The target is an adenylate/guanylate cyclase domain-containing protein from an unclassified Bradyrhizobium.

Target sequence: MGNQVWRRLLDNHDQLAKQIVDKHRGNLIKTTGDGILATFDGPGRAVRCALTFAGAAKQIGLSLRLGLHTGEIEVRGGDIGGIAVHAAARVMAKCGAEEVMVSRVVTDLVAGAGLKFDERGVHELKGLPGRWGLFAERIGASFS

Starting antibody Fv, numbered sequentially along each chain: VH: QVQLQESGPGLVKPSQTLSLTCTVSAYSFDFLAEWNWIRQHPGKGLEWIGYIDGLGNINYNPSLKSRVTISRDTSKNQFSLKLSSVTAADTAVYYCARLPMLRGGLSWGQGTTLTVSS VL: DIQMTQSPSSLSASVGDRVTITCRASQNIFNELAWYQQKPGKVPKPLIYSASTLQSGVPSRFSGSGSGTDFTLTISSLQPEDVATYFCHQDDSSPDTFGAGTKLELK

A model of the two together, with the target as the first chain:
């Protein structure tokens, strides 16, 4: 089972993000004021957490940018890393305000969940090999 | 907040290798950041040299790639720049800088002036 | 390499003036543009990242706009302490590149 990696960018409410990630049994990796990064051990859990968090945040007036990618995390000699972690951060970097930006792999995993994504083109992501198809959904606007 | 301090020689002779070290304090290396070297030539703009990220991946400016090496020593909270075969054109203020991958712009060190002169 | 064309190269304005500085990328960089202020003898300071997001601690008179290839830094009411050189920076594609700078002076 591969680890799921996704990222949230929070303006001033890092404590709320930590609470929501913990509630969905995520692993909070980044705890500084630079933003929030979380991992999940299942693809459905990560996507469900992102959607629930985006919806809840919008209802209380928070404008979030969320980037999601799924892939394996490499563990070598006690180190944790992998292309998937950086891919999630690079996907979030392409995200506009109040958007969820995902890689093609994530769209494939949530096919049939009633979610609709607008294609945002093919990108070269800095520091990553290959070309990446990116997709977006606006929080609260596209749900029906 | 993260603090960055460059150290190295102030003067290097042509054809020698420049060696600079950036000491990171207040925080350890975080893995969602790029640790950059950037230089500012006299009377000219800024030139990105390259970075090492928290996972150890390295990316160099292609214009300098044949002469540049960036490395990291996590036990000392340091990352380093070596630039070989220097000429007068390499005279500049050299900065180390952290670029967070989540939010925020570059946080710059104090800069160190390198002069290449025979 | 992505060329960042910054204009004007220099600018004189009075206290209270609205100042605009532009930066144009040679290809689409989405919103991966930042603005930096460098005062003489000082290190660059971040002002704006992701094209329009204000860096913490930067006065609200600074704002950024644009996406794709055309970006603008605006100072809504110039203050004496804003005299500096301003640079744009793209980190969408390697190598990172900077604009040549805009030197802002008081009249």
């Amino acid at each position: 089972m591969g680890n799921q990696v996704w990222r949230r960018l929070l303006d001033n409410h890092d404590q709320l993000a930590k609470q929501i990630v913990d509630k969905h049994r995520g692993n909070l990796i980044k705890t500084t004021g630079d933003g929030i990064l979380a991992t999940f051990d299942g693809p459905g859990r990560a996507v469900r957490c992102a959607l629930t968090f985006a919806g809840a945040a919008k209802q209380i007036g928070l404008s979030l940018r969320l980037g999601l990618h799924t892939g394996e995390i490499e563990v070598r000699g006690g180190d944790i890393g992998g292309i998937a972690v950086h891919a999630a951060a690079r996907v979030m970097a392409k995200c506009g305000a109040e958007e969820v930006m995902v890689s093609r792999v994530v769209t494939d995993l949530v096919a049939g969940a009633g979610l609709k994504f607008d294609e945002r083109g093919v990108h070269e992501l800095k520091g990553l090999p290959g070309r990446w198809g990116l997709f977006a959904e606006r929080i609260g606007a596209s749900f029906s | 907040q993260v603090q960055l301090q460059e150290s190295g020689p102030g003067l290097v002779k042509p054809s020698q290798t420049l060696s600079l070290t950036c000491t990171v304090s207040a925080y350890s290396f975080d893995f969602l950041a790029e640790w950059n070297w950037i230089r500012q030539h006299p009377g000219k703009g800024l030139e990105w040299i390259g970075y090492i990220d928290g996972l150890g991946n390295i990316n160099y400016n292609p214009s300098l790639k044949s002469r540049v090496t960036i490395s990291r020593d996590t036990s000392k909270n340091q990352f380093s720049l070596k630039l070989s075969s220097v000429t007068a054109a390499d005279t500049a203020v050299y900065y180390c800088a952290r670029l967070p991958m989540l939010r925020g712009g570059l946080s710059w060190g104090q800069g160190t002036t390198l002069t290449v002169s025979s | 390499d992505i060329q960042m064309t910054q204009s004007p190269s220099s600018l004189s304005a009075s206290v209270g003036d609205r100042v605009t500085i532009t930066c144009r990328a040679s290809q689409n960089i989405f919103n991966e543009l930042a603005w930096y202020q460098q005062k003489p003898g000082k290190v660059p300071k971040p002002l704006i990242y992701s094209a329009s997001t204000l860096q913490s601690g930067v006065p609200s008179r600074f704002s950024g706009s644009g996406s794709g290839t055309d970006f603008t830094l605006t100072i809504s009411s110039l203050q004496p302490e804003d005299v500096a050189t301003y640079f744009c920076h793209q980190d969408d594609s390697s190598p990172d590149t900077f604009g040549a700078g805009t030197k802002l002076e008081l009249k």

None of these binders has been made or assayed; all structures and binding effects are predictions.

## Design 1

VH F31->E improves predicted affinity over the starting design. The phenylalanine, in CDR-H1, only grazes target H86, and the glutamate makes no steady contact in this model, so the contacts do not explain the gain. This design becomes the incumbent, the base for further mutations.

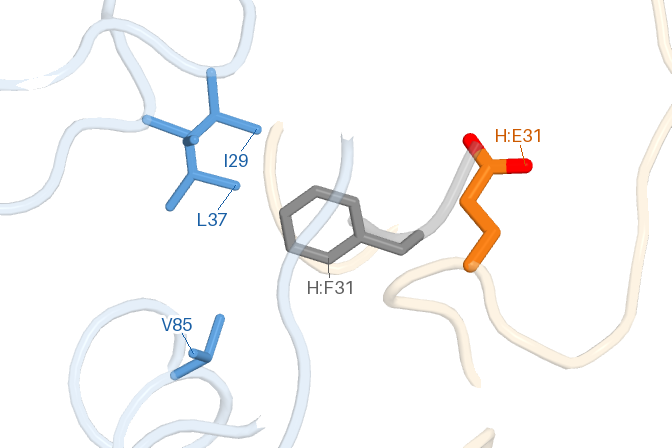
VH F31->E, with the old side chain in gray, the new in orange, and target I29, L37 and V85 in blue. Each close-up shows one of several predicted models, with close polar atoms joined by dashes; only those that persist from model to model count as bonds in the text.

## Design 2

Predicted binding after VH L55->H is much weaker. The CDR-H2 leucine rests against target G82, I83 and H86, whereas histidine reaches only G82. VH E31 gains contact with target R76, but VH L32 leaves target H86 and VH N57 loses its hydrogen bond to target G127. The site appears to suit an aliphatic side chain better than a polar ring.

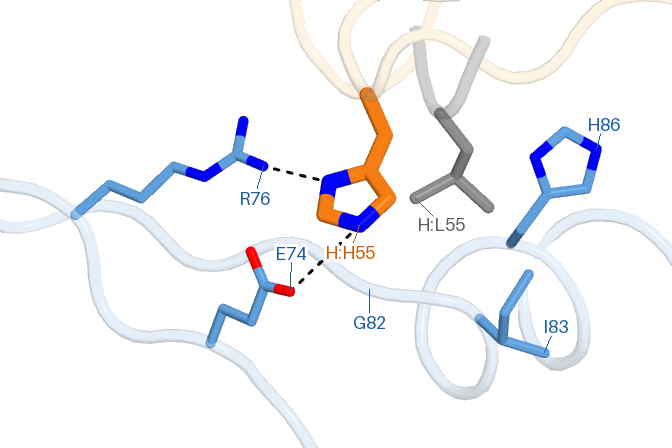
VH L55->H beside target G82, I83 and H86.

## Design 3

What VH M101->D and VL F30->H do together is sharply reduce predicted binding. In the incumbent, the CDR-H3 methionine lies across target H86, A89 and R90, and the CDR-L1 phenylalanine meets target H123. The variant cannot be placed reliably. Burying a charge against the target helix may be costly, but neither mutation is tested alone.

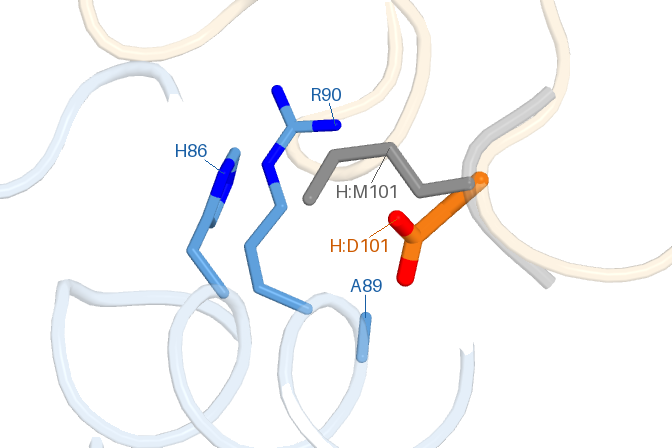
VH M101->D, overlaid on the earlier design's pose, with target H86, A89 and R90.

## Design 4

For VL F30->Y, predicted binding shows no clear shift. Both rings contact target H123, suggesting that the added hydroxyl is tolerated but contributes little. The incumbent keeps phenylalanine.

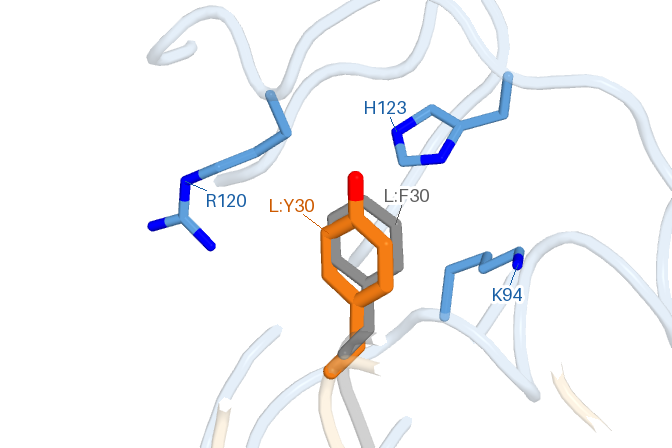
VL F30->Y near target K94, R120 and H123.

## Design 5

VL D96->Y brings a decline in predicted affinity. The CDR-L3 aspartate forms a salt bridge with target K126, which tyrosine replaces with a hydrogen bond and packing. VH E34 and VH Y51 also lose that lysine, and VL F30 loses target H123. A bulky neutral ring seems to disturb the group of residues holding the lysine.

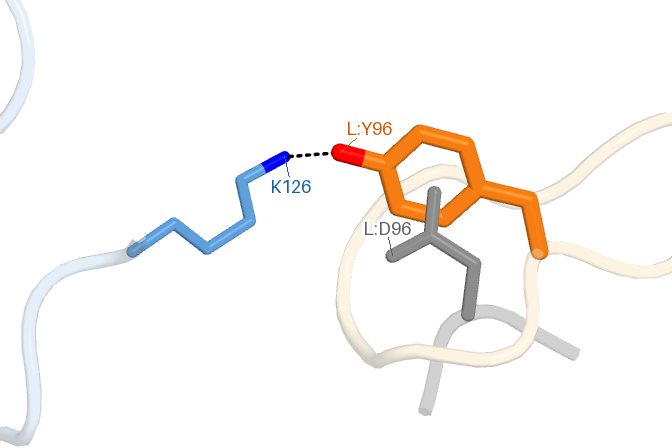
VL D96->Y beside target K126.

## Design 6

Modelled binding after VH A33->N and VL E32->R is stronger. Neither residue at VH 33 steadily contacts the target. In CDR-L1, arginine preserves the packing against target A93 but gives up a salt bridge to target K94, while VL S50 loses a hydrogen bond to target R65. These contacts leave the gain unexplained. Both mutations enter the incumbent.

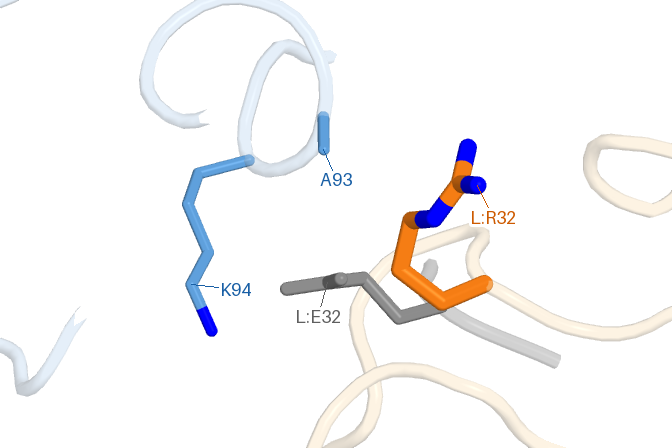
VL E32->R with target A93 and K94.

## Design 7

Together, VL S50->Q and VL D96->E leave predicted binding essentially as it was. The CDR-L2 glutamine drops a marginal contact with target R65. Glutamate retains the salt bridge to target K126, although VH Y51 loses its contact there. Either acid appears serviceable, and the incumbent stands.

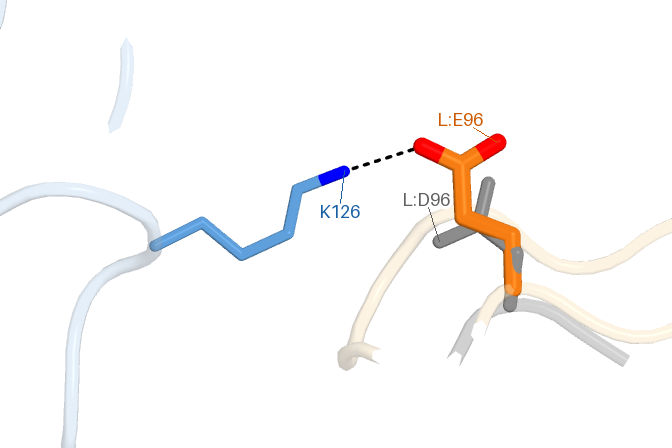
VL D96->E beside target K126.

## Design 8

With VH R103->H and VL F30->D, predicted binding moves downward. The CDR-H3 arginine pairs with target D34 and hydrogen-bonds to the backbone of target T32; the shorter histidine keeps only the packing against T32. Aspartate at VL 30 loses target H123 and scarcely reaches target K94, both of which the phenylalanine covers. Either loss could account for the decline.

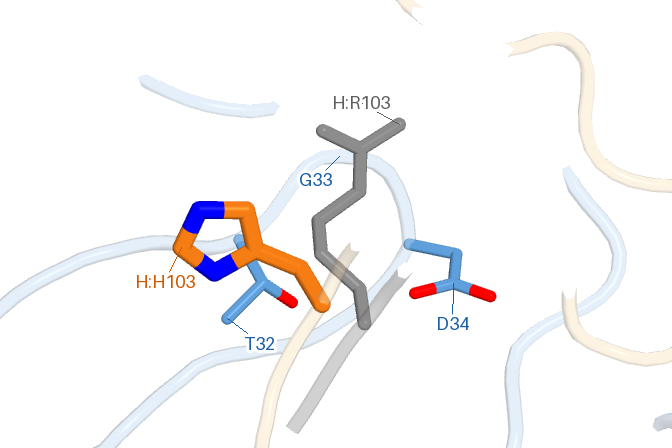
VH R103->H near target T32, G33 and D34.

## Design 9

VL R32->K with VL D96->Q gives a steep decline in predicted affinity. Lysine preserves the contact with target A93, but glutamine trades the salt bridge to target K126 for a glancing touch. Elsewhere, VL F30 leaves target K94 and VH R103 gains packing against target D34. The missing negative charge is a plausible cause, though it is not isolated.

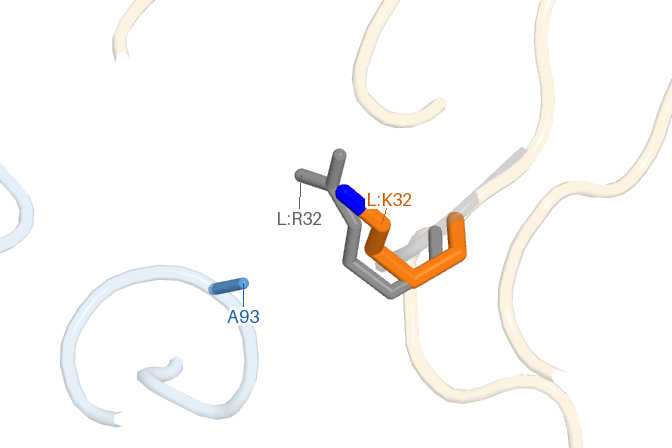
VL R32->K beside target A93.

## Design 10

Predicted binding after VL S94->D and VL D96->G is about the same. Glycine removes the salt bridge to target K126, while the new aspartate forms one where serine hardly made contact. The charge can apparently be supplied from either position in CDR-L3. Neither mutation is retained.

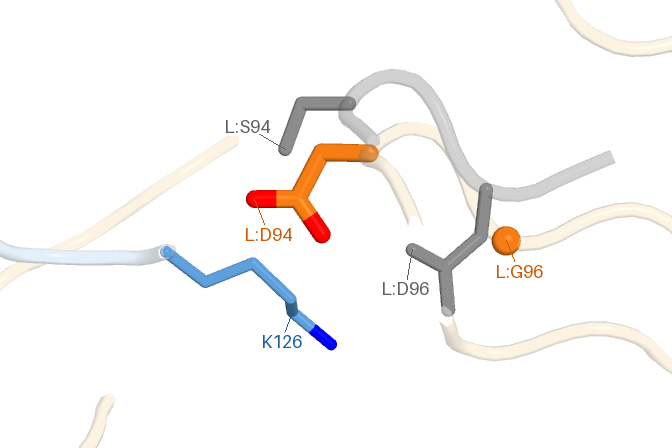
VL S94->D and VL D96->G around target K126.

## Design 11

The joint effect of VL D91->S and VL D92->Y, both in CDR-L3, is to reduce predicted binding. VL 91 hydrogen-bonds to target K126 through its backbone, so that bond survives. At VL 92, a salt bridge to target K94 becomes a hydrogen bond with packing, and VL F30 loses target H123. As in design 5, tyrosine may be a poor substitute for an acid facing lysine.

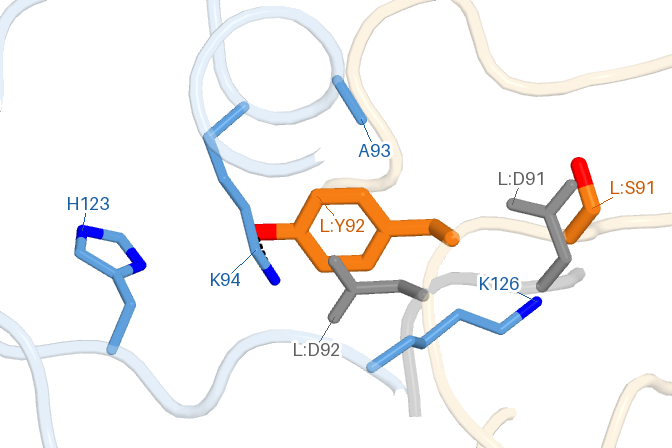
VL D91->S and VL D92->Y with target A93, K94, H123 and K126.

## Design 12

For VH D30->R, predicted binding stays roughly level. The CDR-H1 aspartate only brushes target K30, whereas arginine forms a salt bridge with target D79. The cost of removing water from the charges may offset their attraction. The incumbent is unchanged.

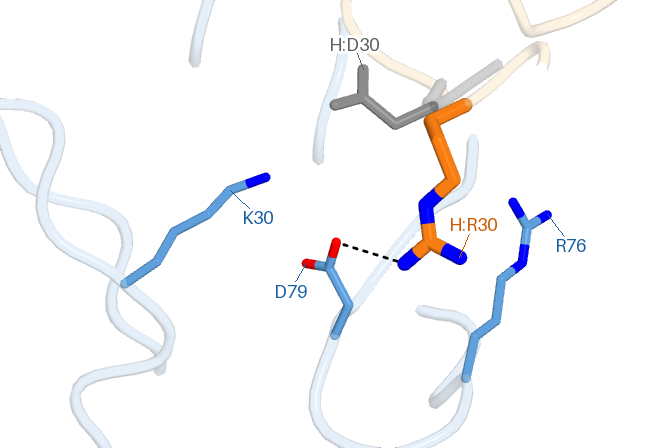
VH D30->R near target K30, R76 and D79.

## Design 13

VH M101->H causes a large fall in predicted affinity. Methionine fits against target H86, A89 and R90, but the variant has no dependable binding geometry. This single mutation shows the sensitivity that design 3 could only suggest. A flexible, nonpolar side chain probably follows the helix surface better than either histidine or aspartate.

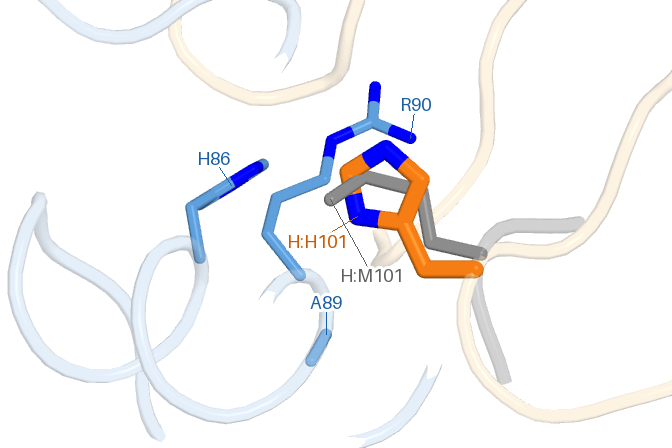
VH M101->H with target H86, A89 and R90.

## Design 14

Binding after VH Y51->W and VL N31->A is predicted to be stronger. In CDR-H2, tryptophan lies against target K126 as tyrosine does, perhaps offering the lysine a broader aromatic face. In CDR-L1, alanine reduces the packing against target R65 to a light touch, and the VL S50 backbone regains its hydrogen bond to that arginine. Either change could help, and both join the incumbent.

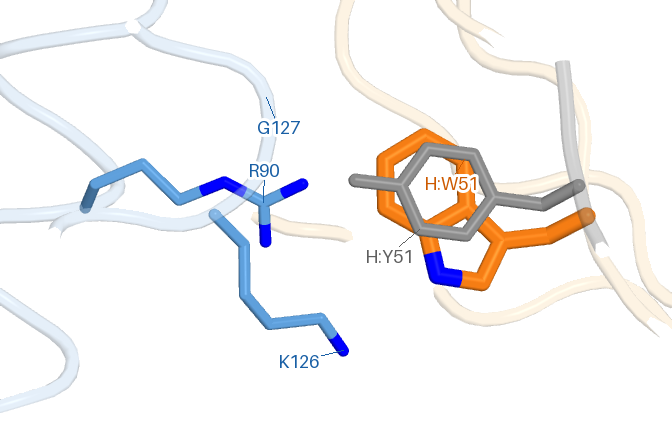
VH Y51->W near target R90, K126 and G127.

## Design 15

With VH E34->G and VL S52->G, predicted binding moves sharply downward. The CDR-H1 glutamate forms salt bridges with both target R90 and K126, and glycine keeps neither. VH N57 also loses packing against target G127. Since the CDR-L2 serine gives up only a faint contact with target R65, the lost acid is the likelier cause.

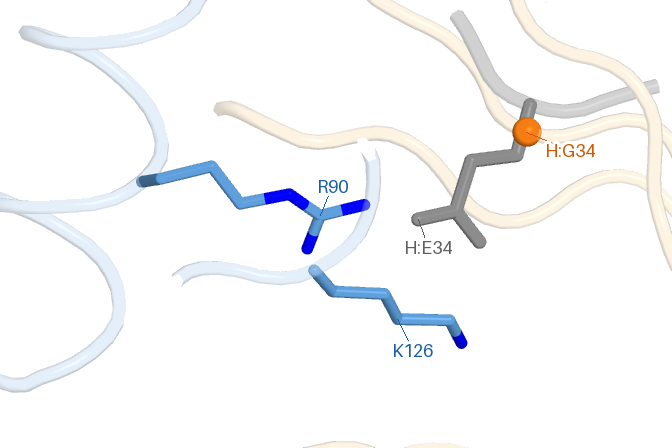
VH E34->G with target R90 and K126.

## Design 16

VH E34->I with VL T53->Y lowers predicted affinity relative to the incumbent. Isoleucine forfeits the same two salt bridges. The CDR-L2 tyrosine, replacing a threonine that skims target D34, hydrogen-bonds to target S63 and lies against target S63, R65 and A97. However, VL R32 now sits near the like-charged target R65. The added contacts seem insufficient to repay the electrostatic losses.

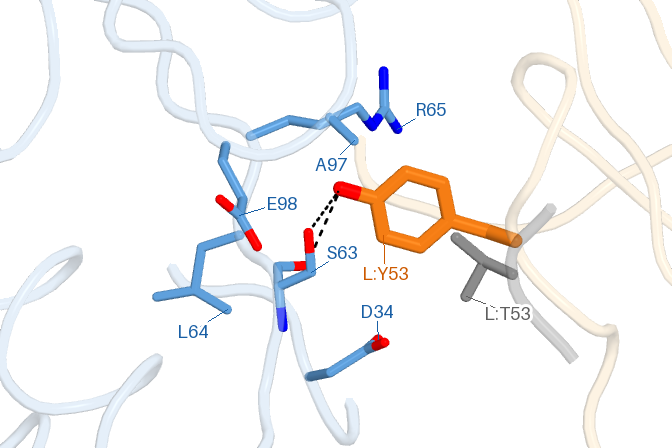
VL T53->Y near target D34, S63, R65 and A97.

## Design 17

What VH E31->Y and VL T53->S do is reduce predicted binding. In the incumbent, VH E31 now forms a salt bridge with target R76 and a hydrogen bond to the backbone of target G82. Tyrosine exchanges these for packing and a hydrogen bond to target E74, while VH L55 loses target G82.

The new serine hydrogen-bonds to target R65, and VH Y27, R98 and L102 all gain contacts with target D34. The glutamate's interactions may outweigh these additions, although the paired mutations leave this uncertain.

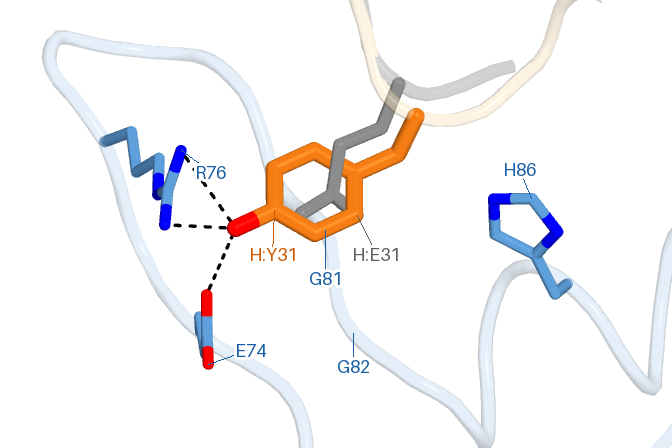
VH E31->Y with target E74, R76, G81, G82 and H86.

## The final design and the target's preferences

Design 14 is the best overall, with predicted binding far stronger than at the start. It carries VH F31->E, A33->N and Y51->W, together with VL N31->A and E32->R. Its interface is modelled with moderate confidence.

Final sequence: VH: QVQLQESGPGLVKPSQTLSLTCTVSAYSFDELNEWNWIRQHPGKGLEWIGWIDGLGNINYNPSLKSRVTISRDTSKNQFSLKLSSVTAADTAVYYCARLPMLRGGLSWGQGTTLTVSS VL: DIQMTQSPSSLSASVGDRVTITCRASQNIFARLAWYQQKPGKVPKPLIYSASTLQSGVPSRFSGSGSGTDFTLTISSLQPEDVATYFCHQDDSSPDTFGAGTKLELK

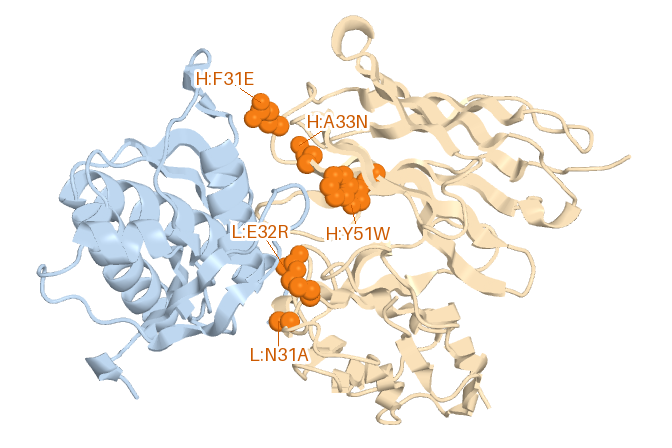
The final complex, with the target in pale blue, the binder in pale orange, and side chains that differ from the start as orange spheres.

The predictions favor acids facing the target's basic residues: VH E34 for target R90 and K126, VL D92 for target K94, and VH E31 for target R76. Target K126 appears to want a second acid as well, at VL 96 or alternatively VL 94. VH R103 supplies the opposite charge for target D34.

They also favor nonpolar, nonaromatic side chains at VH L55 and VH M101, around target H86. Aromatic rings suit VH 51, against target K126, and VL 30, against target H123.

The changes to avoid, on these predictions, are polar replacements at VH 55 or VH 101 and removal of a key acid without a nearby substitute. Extra contacts are no assurance of a gain when they come at the expense of these salt bridges.